# A nanobody against a DUF302 domain

Our target was a DUF302 domain-containing protein from a Tissierellia bacterium, possibly just one domain of the full protein.

Target sequence: MNIIYEKTTDKSVAQAIESVKAELKKREFGVLFELDMKAKLQEHDLELNGHAVIMDVCNPKQAQKVLNESLSVGYFLPCKIAVFSRDGKTTIGTLLPSELMEQMPGLDLKETAEAVEQVLRESVDAAANS

The site centered on a helix end and the loop after it, the target's K25 to F29. Nearby lay a second stretch carrying K61 and Q62, and a helix carrying V119. Against this surface we had a 119-residue nanobody, numbered here sequentially rather than by an antibody scheme.

Starting binder: QVQLVESGGGLVQPGGSLRLSCAASGFTLSAFDTYWVRQAPGKGPEWLSHMEAFSGSTKYTDSVKGRFTISRDNAKNTLYLQMNSLKPDDTAVYYCVALSNWEPEEYYWGQGTQVTVSS

Structure prediction before any mutation:
């Protein structure tokens, strides 16, 4: 069982982030919050070897739908797409929600989780290859 | 460029059938709530059918229920309306509509395709 989906790219971190945002928009997803972990650690006089930018991504109507079913889904939401860089290698990746949601007993969310997962996979793929 | 382009309209006899297509570009159609809407001359728009984003759940207005079927081919990024048992009252311009739920909410409309039902 592999819950991580990731692709390498020749893009810079900045280019990869721009591409992720564009591909998400085509699929009715947007970025709610962007955390630049290198910058955040530097605010505390700590250094990150490499770069990590973490984006909270969301489709508002799908979020409404699942949270109305159970607020405890909020422990998994929002979904994330991250861009990592170390040693000249840029990686775009995400966790796959369908496997995580199977750990939530009594919830009928499989179809929604699979649809969101397809968006995440497609967005990662398109951002890495464009 | 977000675009919706309808096709498949034309002249058909009462009782006949027609299939409308709506090709989408610039966005992934399955991620949006989509609709078929018609407007007859001198009348307001009538929202006929809805396909829910992702799930593909469908709803129909009473005037077309049982006669019209909305469907979606995700591989072709295309929405369809199968129209059976057509009546003269079905004569209208038919529009494909997609709704973005981001703020502000936006409806994207195609240019429409004419359907004429007459003897």
């Amino acid at each position: 069982m592999n819950i991580i989906y990731e692709k390498t790219t020749d893009k810079s971190v900045a280019q990869a982030i721009e591409s992720v945002k564009a591909e998400l928009k085509k699929r009715e997803f947007g970025v709610l919050f962007e955390l630049d972990m290198k910058a955040k650690l530097q605010e505390h006089d700590l250094e990150l070897n490499g770069h990590a930018v973490i984006m909270d991504v969301c489709n508002p109507k799908q979020a409404q739908k699942v949270l109305n079913e159970s607020l405890s889904v909020g422990y998994f939401l929002p979904c994330k797409i991250a861009v990592f860089s170390r040693d000249g290698k840029t990686t775009i990746g995400t966790l796959l929600p369908s496997e995580l949601m199977e750990q939530m007993p009594g919830l009928d969310l499989k179809e929604t989780a699979e649809a969101v997962e397809q968006v995440l996979r497609e967005s990662v793929d398109a951002a890495a290859n464009s | 460029q977000v675009q919706l382009v309808e096709s498949g309209g034309g002249l058909v006899q009462p009782g006949g059938s027609l299939r409308l297509s709506c090709a989408a570009s610039g966005f992934t159609l399955s991620a949006f709530d989509t609709y078929w809407v018609r407007q007859a001359p001198g009348k307001g728009p009538e929202w006929l059918s809805h396909m829910e984003a992702f799930s593909g759940s469908t709803k129909y207005t009473d005037s077309v229920k049982g006669r019209f079927t909305i469907s979606r081919d995700n591989a072709k990024n295309t929405l369809y309306l199968q129209m059976n048992s057509l009546k003269p009252d079905d004569t209208a311009v038919y529009y494909c509509v997609a709704l973005s739920n981001w703020e502000p909410e936006e409806y994207y409309w195609g240019q429409g395709t004419q359907v004429t039902v007459s003897s």

All the structures and binding effects you will meet came from computation, with nothing measured at the bench. A script chose the changes, and each round was compared with the best design up to then, which I call the reference.

## CDR3 beside the target's E28

Round 1 tried L99->F/S100->R. The binder's L99 had only grazed the target's E28, while S100 hydrogen-bonded to it. The pair rendered the binder less potent in the prediction, and the reference stayed. R100 formed a salt bridge with the target's E28, leaned on its K25 and bonded to the K25 backbone, while F99 remained marginal. Those contacts looked attractive and did not explain the loss.

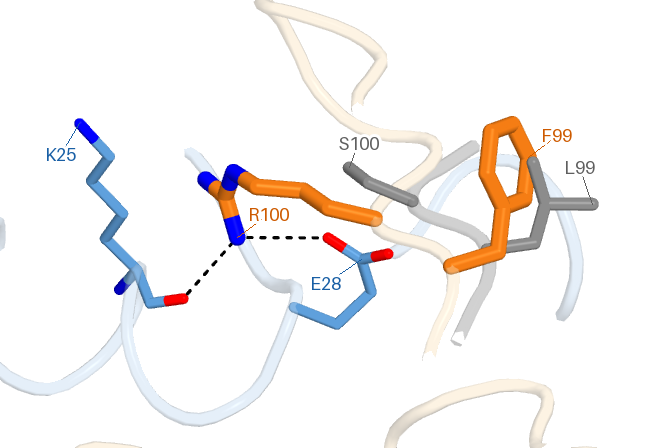
S100->R and L99->F beside the target's K25 and E28, with old side chains in gray, new ones in orange and target residues in blue. The close-ups each come from a single predicted structure, whose polar contacts are dashed; only those that persist from model to model count as bonds in the text.

## The CDR1 and CDR2 surface

Round 2 brought F27->T/F32->N/E52->W/F54->V. The three phenylalanines had rested, respectively, on the target's K26, its E28, and its Q62, A115 and V119; E52 had paired with the target's K65. With these changes, predicted engagement was severely impaired, and no reliable binding position emerged. Losing three rings and a salt bridge together probably removed too much support.

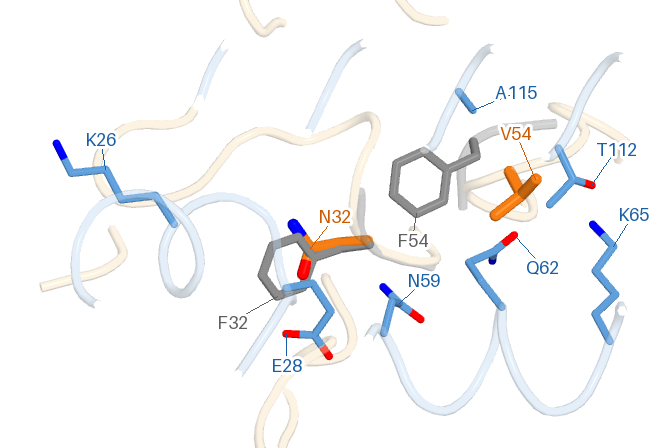
F54->V and F32->N, overlaid on the earlier design's pose, near the target's K26, E28, Q62 and A115.

Round 3 tried T28->I/A31->Y. Both original residues lay against the target's R27, and T28 also made a backbone-to-backbone hydrogen bond with its K26. Incorporating the pair boosted predicted affinity, giving a new reference. I28 kept the threonine's contacts. Y31 reached beyond the target's R27 to cover V119 and hydrogen-bond to E122, and the binder's F32 settled against the target's K26. The tyrosine plausibly bridged two target helices, although this round could not divide the credit.

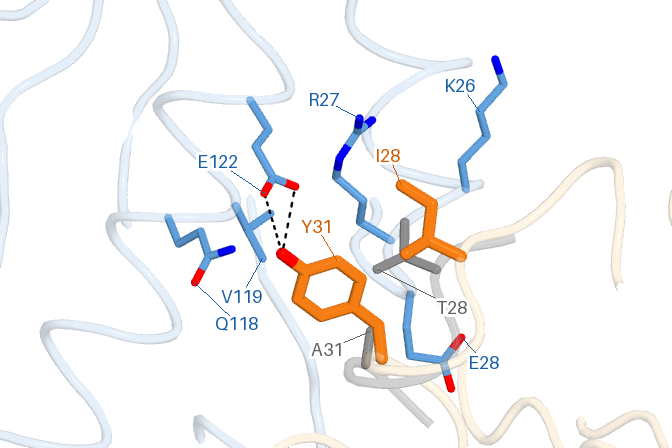
A31->Y and T28->I with the target's K26, R27, V119 and E122.

Round 4 made Y31->W, replacing the ring that touched the target's R27 and V119 and bonded to E122. As a result, computed affinity decreased, so tyrosine stayed. Tryptophan still covered the target's R27 and V119 and added A115, but the bond to E122 was gone. Extra surface apparently could not replace a well-placed hydroxyl.

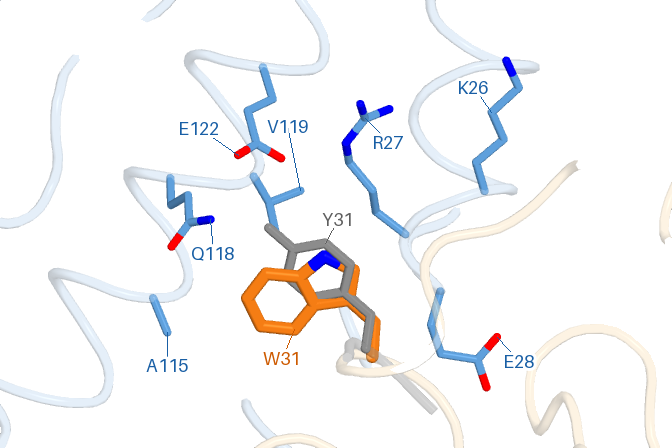
Y31->W among the target's R27, A115, V119 and E122.

Round 5 tested D33->L, at an aspartate that formed a salt bridge with the target's K61. The binder bearing it was predicted to engage less tightly than the reference. Leucine found no lasting contact, and probably left that lysine short of a negative partner.

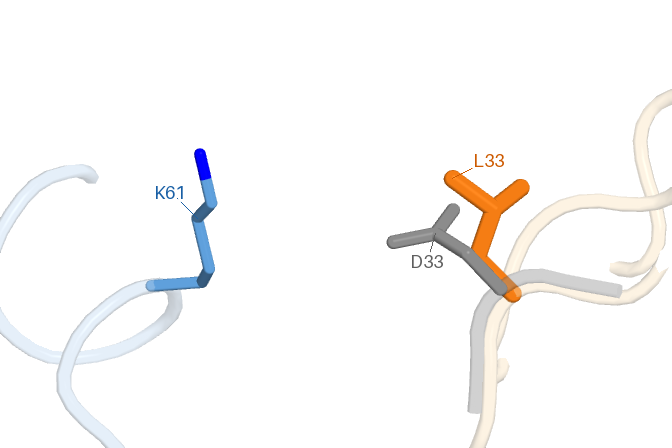
D33->L opposite the target's K61.

## CDR3 and the neighboring loops

Round 6 tried S100->H, where serine hydrogen-bonded to the target's E28. This left the binder about as potent as before in the model, and serine was retained. Histidine made the same bond, suggesting that either a small or a larger neutral donor could serve.

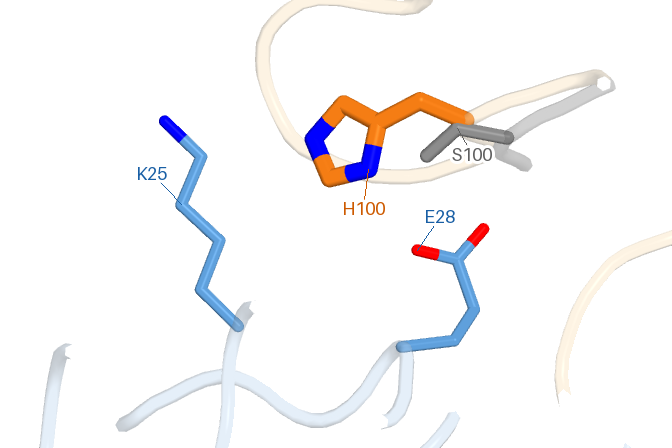
S100->H near the target's K25 and E28.

Round 7 combined G26->N/F27->Y/F54->L/S100->D. The binder's G26 and F27 had brushed the target's K26; F54 had covered its Q62, A115 and V119; and S100 had bonded to its E28. Once the binder took these on, modelled engagement was impaired. N26 and Y27 stayed peripheral, and L54 merely skimmed the target's Q62. D100 put a negative charge beside the target's E28, though the binder's N101 gained a bond to that glutamate. Lost packing and repulsion could both have contributed.

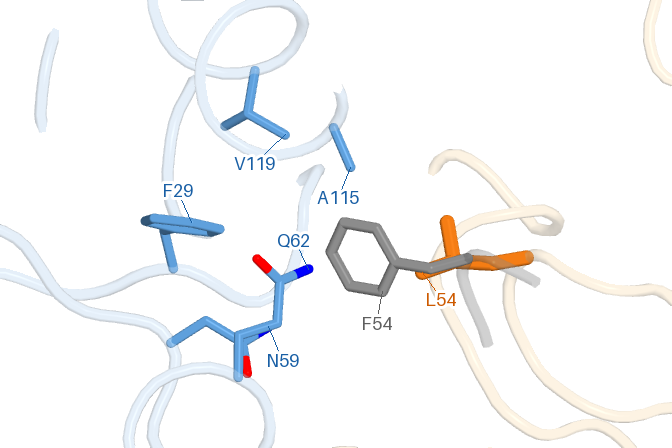
F54->L with the target's N59, Q62, A115 and V119.

Round 8 made L99->K, at a leucine only faintly in touch with the target's E28. Incorporating it raised predicted affinity, and this became the reference. K99 itself had no persistent target contact, but the binder's W102 regained a bond to the target's E28 backbone, seen earlier in the starting design. The benefit may have been indirect, through loop shape or overall charge.

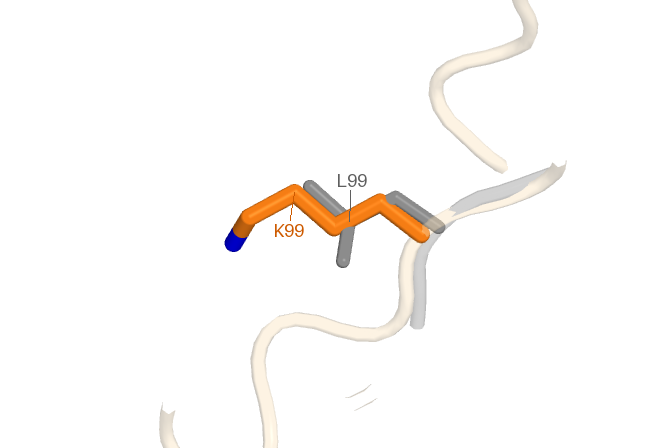
L99->K, with no target residue near enough to be drawn.

## All three loops around the helix end

Round 9 tried F32->W/A53->G/F54->Y/N101->R. F32 had rested on the target's K26 and E28, and F54 on its Q62, A115 and V119. A53 had no regular contact, while N101 made a backbone bond to the target's E28 and lay against its K61. As a result of the set, predicted affinity increased, and all four changes were carried forward.

W32 hydrogen-bonded to the backbone of the target's K25 and K26 and packed against K25 and E28. Y54 bonded to the target's R27 backbone while contacting N59, Q62 and V119. The binder's W102 and E103 both closed onto the target's K25, E103 with a salt bridge. G53 still had no partner. R101 kept the backbone bond but brought like charge near the target's K61, which lost its bridge to the binder's D33.

Why might this have helped? A helix end leaves backbone carbonyls exposed, and both new rings carried a hydrogen-bond donor that phenylalanine lacks. That is an inference, since all four changes arrived together.

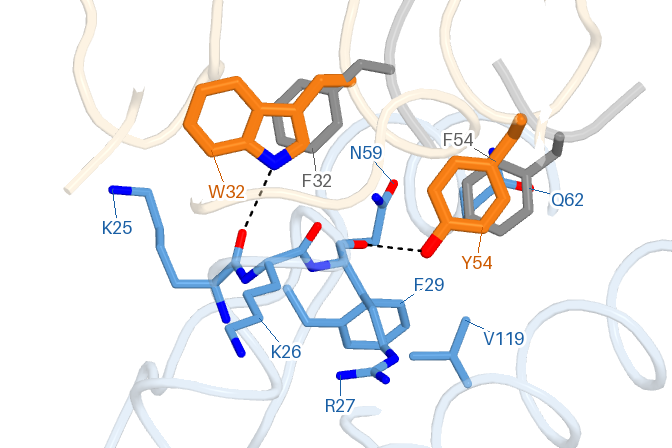
F54->Y and F32->W around the target's K25, K26, R27, N59, Q62 and V119.

## CDR1 and its neighbors

Round 10 tested F27->A, at a ring that hardly met the target's K26. The binder bearing it engaged far less tightly than the reference in the prediction. Alanine was just as peripheral, but the binder's W32 and W102 both lost their hold on the target's K25. F27 probably supported the shape of CDR1 from within, so that a residue with little direct contact still mattered.

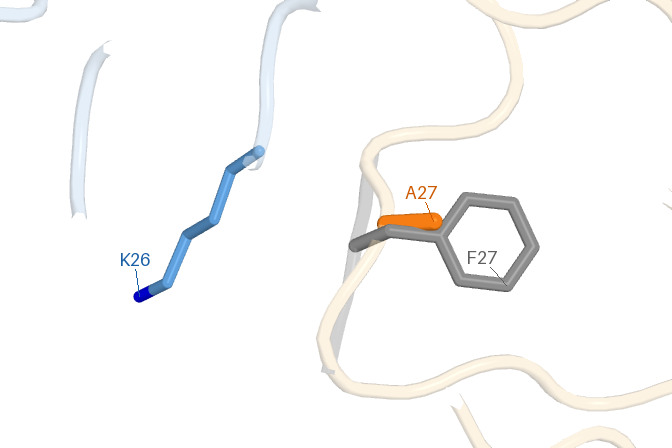
F27->A next to the target's K26.

Round 11 tried Y31->D/S100->D. Y31 had spanned the target's R27, V119 and E122, and S100 had bonded to its E28. The pair rendered the binder much less potent by prediction, with no dependable pose. Each aspartate would have replaced a hydrogen-bond donor facing a target glutamate, so repulsion probably compounded the loss of the ring.

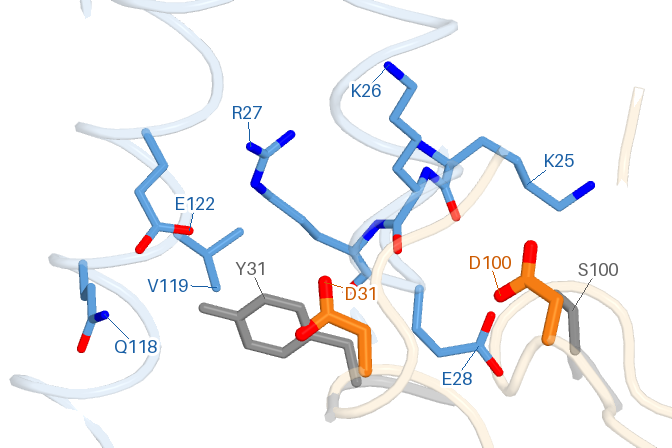
Y31->D and S100->D, overlaid on the earlier design's pose, near the target's R27, E28, V119 and E122.

Round 12 combined Y31->D/Y54->S/R101->E/E103->Y. The two tyrosines had shared the target's R27 and V119, R101 had made its backbone bond to the target's E28, and E103 had paired with the target's K25. With these on board, expected engagement was badly impaired, and again the model could not place the binder with confidence. Two rings and a salt bridge had gone at once, so no single change could be blamed.

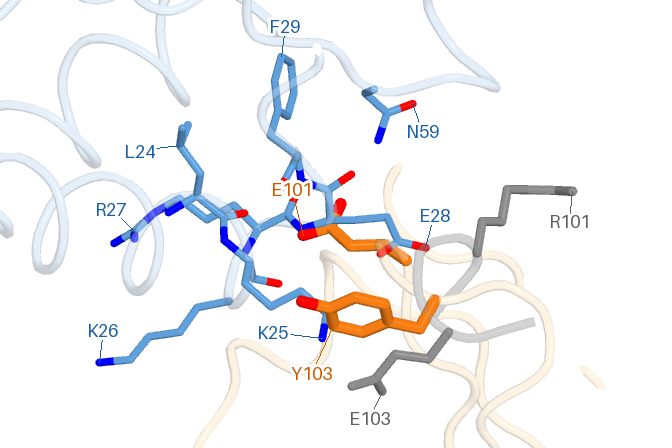
E103->Y and R101->E, overlaid on the earlier design's pose, along the target's K25, E28 and F29.

## The tip of CDR3

Round 13 made F27->Y/S100->R/R101->S/W102->A. F27 had skirted the target's K26, and S100 and R101 had bonded to its E28. W102 had lain across the target's K25, E28, F29, G30, L32, C58 and P60, with a bond to the E28 backbone. Incorporating the four sharply reduced computed affinity.

A102 kept a backbone bond but reached only the target's E28, F29 and P60. R100 leaned on the target's K25 without bonding to E28, while Y27 and S101 contacted what their predecessors had. The binder's D33 recovered its salt bridge, but E103 lost its own and Y54 left the target's N59. The missing tryptophan was a likely cause, though not isolated here.

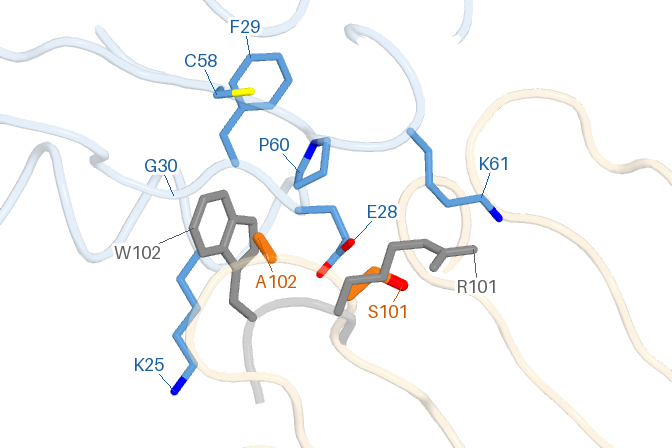
W102->A and R101->S over the target's K25, E28, F29, P60 and K61.

## The tyrosines facing the target's V119

Round 14 tested Y54->N. The tyrosine had bonded to the target's R27 backbone and packed on N59, Q62 and V119. As a result of the swap, predicted affinity fell steeply. Asparagine only grazed the target's N59 and Q62, and a new contact between the binder's Y31 and the target's E28 did not compensate. A polar group seemed to be of little use without the ring's reach and surface.

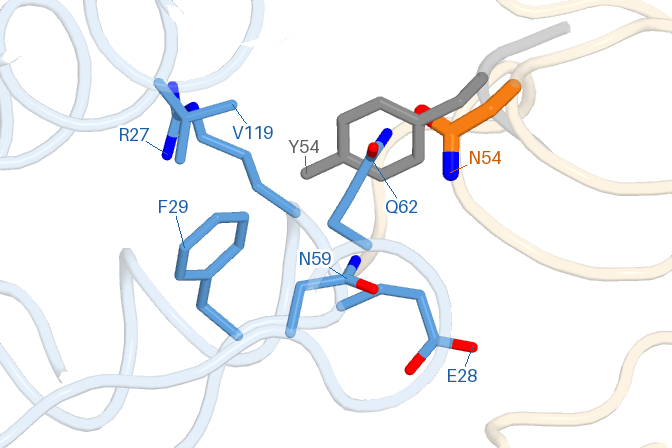
Y54->N with the target's R27, N59, Q62 and V119.

Round 15 tried Y31->I, again at the ring touching the target's R27, V119 and E122. The binder bearing isoleucine was expected to engage far less tightly than the reference, and no trustworthy pose was found. Hydrophobicity alone appeared insufficient: a short, branched side chain offered neither a flat face nor a hydroxyl.

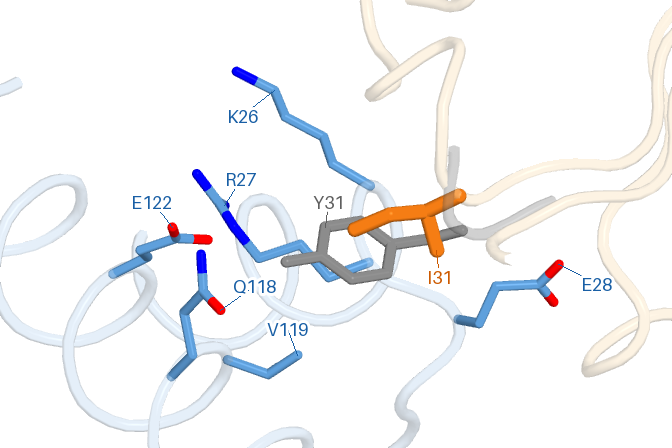
Y31->I near the target's R27, V119 and E122.

## CDR3 from the target's K25 to its K61

Round 16 made W102->S, at the tryptophan spread over the target's K25, E28 to G30, L32, C58 and P60. This rendered the binder far less potent in the model. S102 hydrogen-bonded to the target's K25 and E28 and still touched F29, and the binder's S100 gained a bond to K25. But the wider packing vanished, along with the salt bridge from the binder's E103 and Y54's contact with the target's N59. Added hydrogen bonds apparently could not replace broad coverage of this largely nonpolar patch.

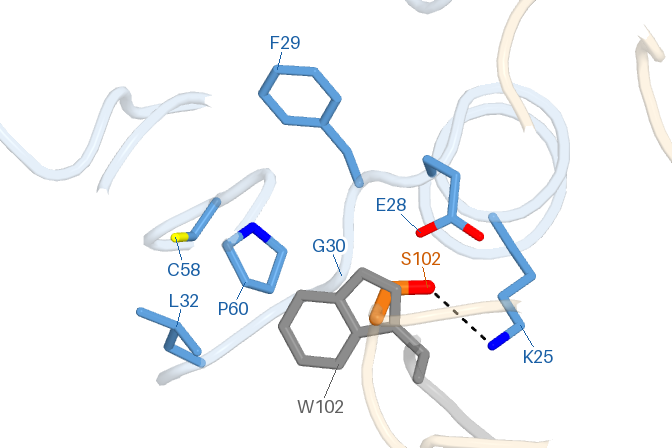
W102->S above the target's K25, F29, G30, L32, C58 and P60.

Round 17 tried F27->M/R101->G. F27 had lightly met the target's K26, and R101 had made a backbone bond to its E28 while sitting near its positive K61. When the binder took on both, predicted engagement was impaired. M27 stayed marginal, G101 kept the backbone bond, and the binder's D33 paired with the target's K61 again. However, W32 let go of the target's K25, and Y54 of its N59. The slip at W32 echoed F27->A, hinting at weaker support for CDR1, though a more flexible CDR3 might also have contributed.

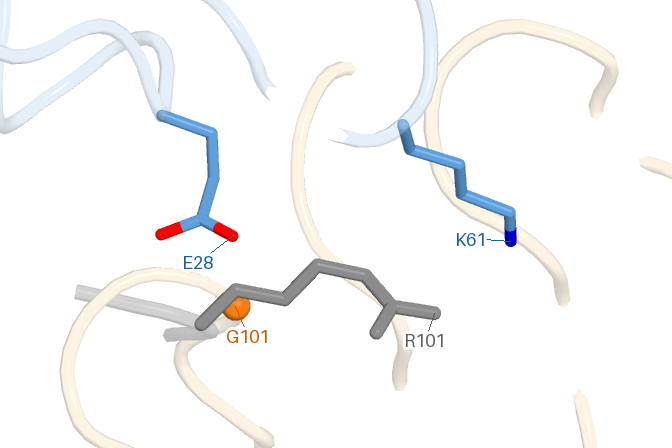
R101->G between the target's E28 and K61.

## What this target wants

The best design overall came from round 9, carrying T28->I/A31->Y/F32->W/A53->G/F54->Y/L99->K/N101->R. Its interface was modelled with confidence, and it was predicted to bind far better than the starting nanobody.

Final binder: QVQLVESGGGLVQPGGSLRLSCAASGFILSYWDTYWVRQAPGKGPEWLSHMEGYSGSTKYTDSVKGRFTISRDNAKNTLYLQMNSLKPDDTAVYYCVAKSRWEPEEYYWGQGTQVTVSS

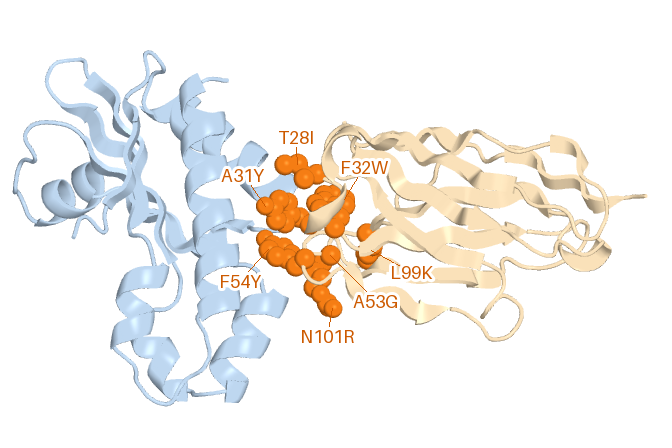
The whole final complex, with the target in pale blue, the binder in pale orange and side chains that differ from the start as orange spheres.

The predictions favored aromatic side chains that could both pack and donate a hydrogen bond. The binder's Y31 linked the target's R27 and V119 to E122. Its W32 and Y54 met the exposed target backbone from K25 to R27, and its W102 covered the patch around the target's F29, L32 and P60.

Around those rings, the predictions favored keeping phenylalanine at binder position 27, probably as internal support, lysine at 99, and a neutral donor such as serine or histidine at 100. The binder's I28 and R101 supplied backbone bonds. Acidic residues faced the target's lysines, with E103 on K25 and, in the final model, E52 on K61; aspartate at binder position 33 also beat leucine when tested.

The predictions disfavored shrinking the binder's rings at 27, 31, 54 or 102, and trading tyrosine for tryptophan at 31. Aspartate or arginine at 100 appeared only in losing combinations, so both deserve caution. Extra hydrogen bonds or a restored salt bridge did not rescue predicted binding in the designs that had given up aromatic packing.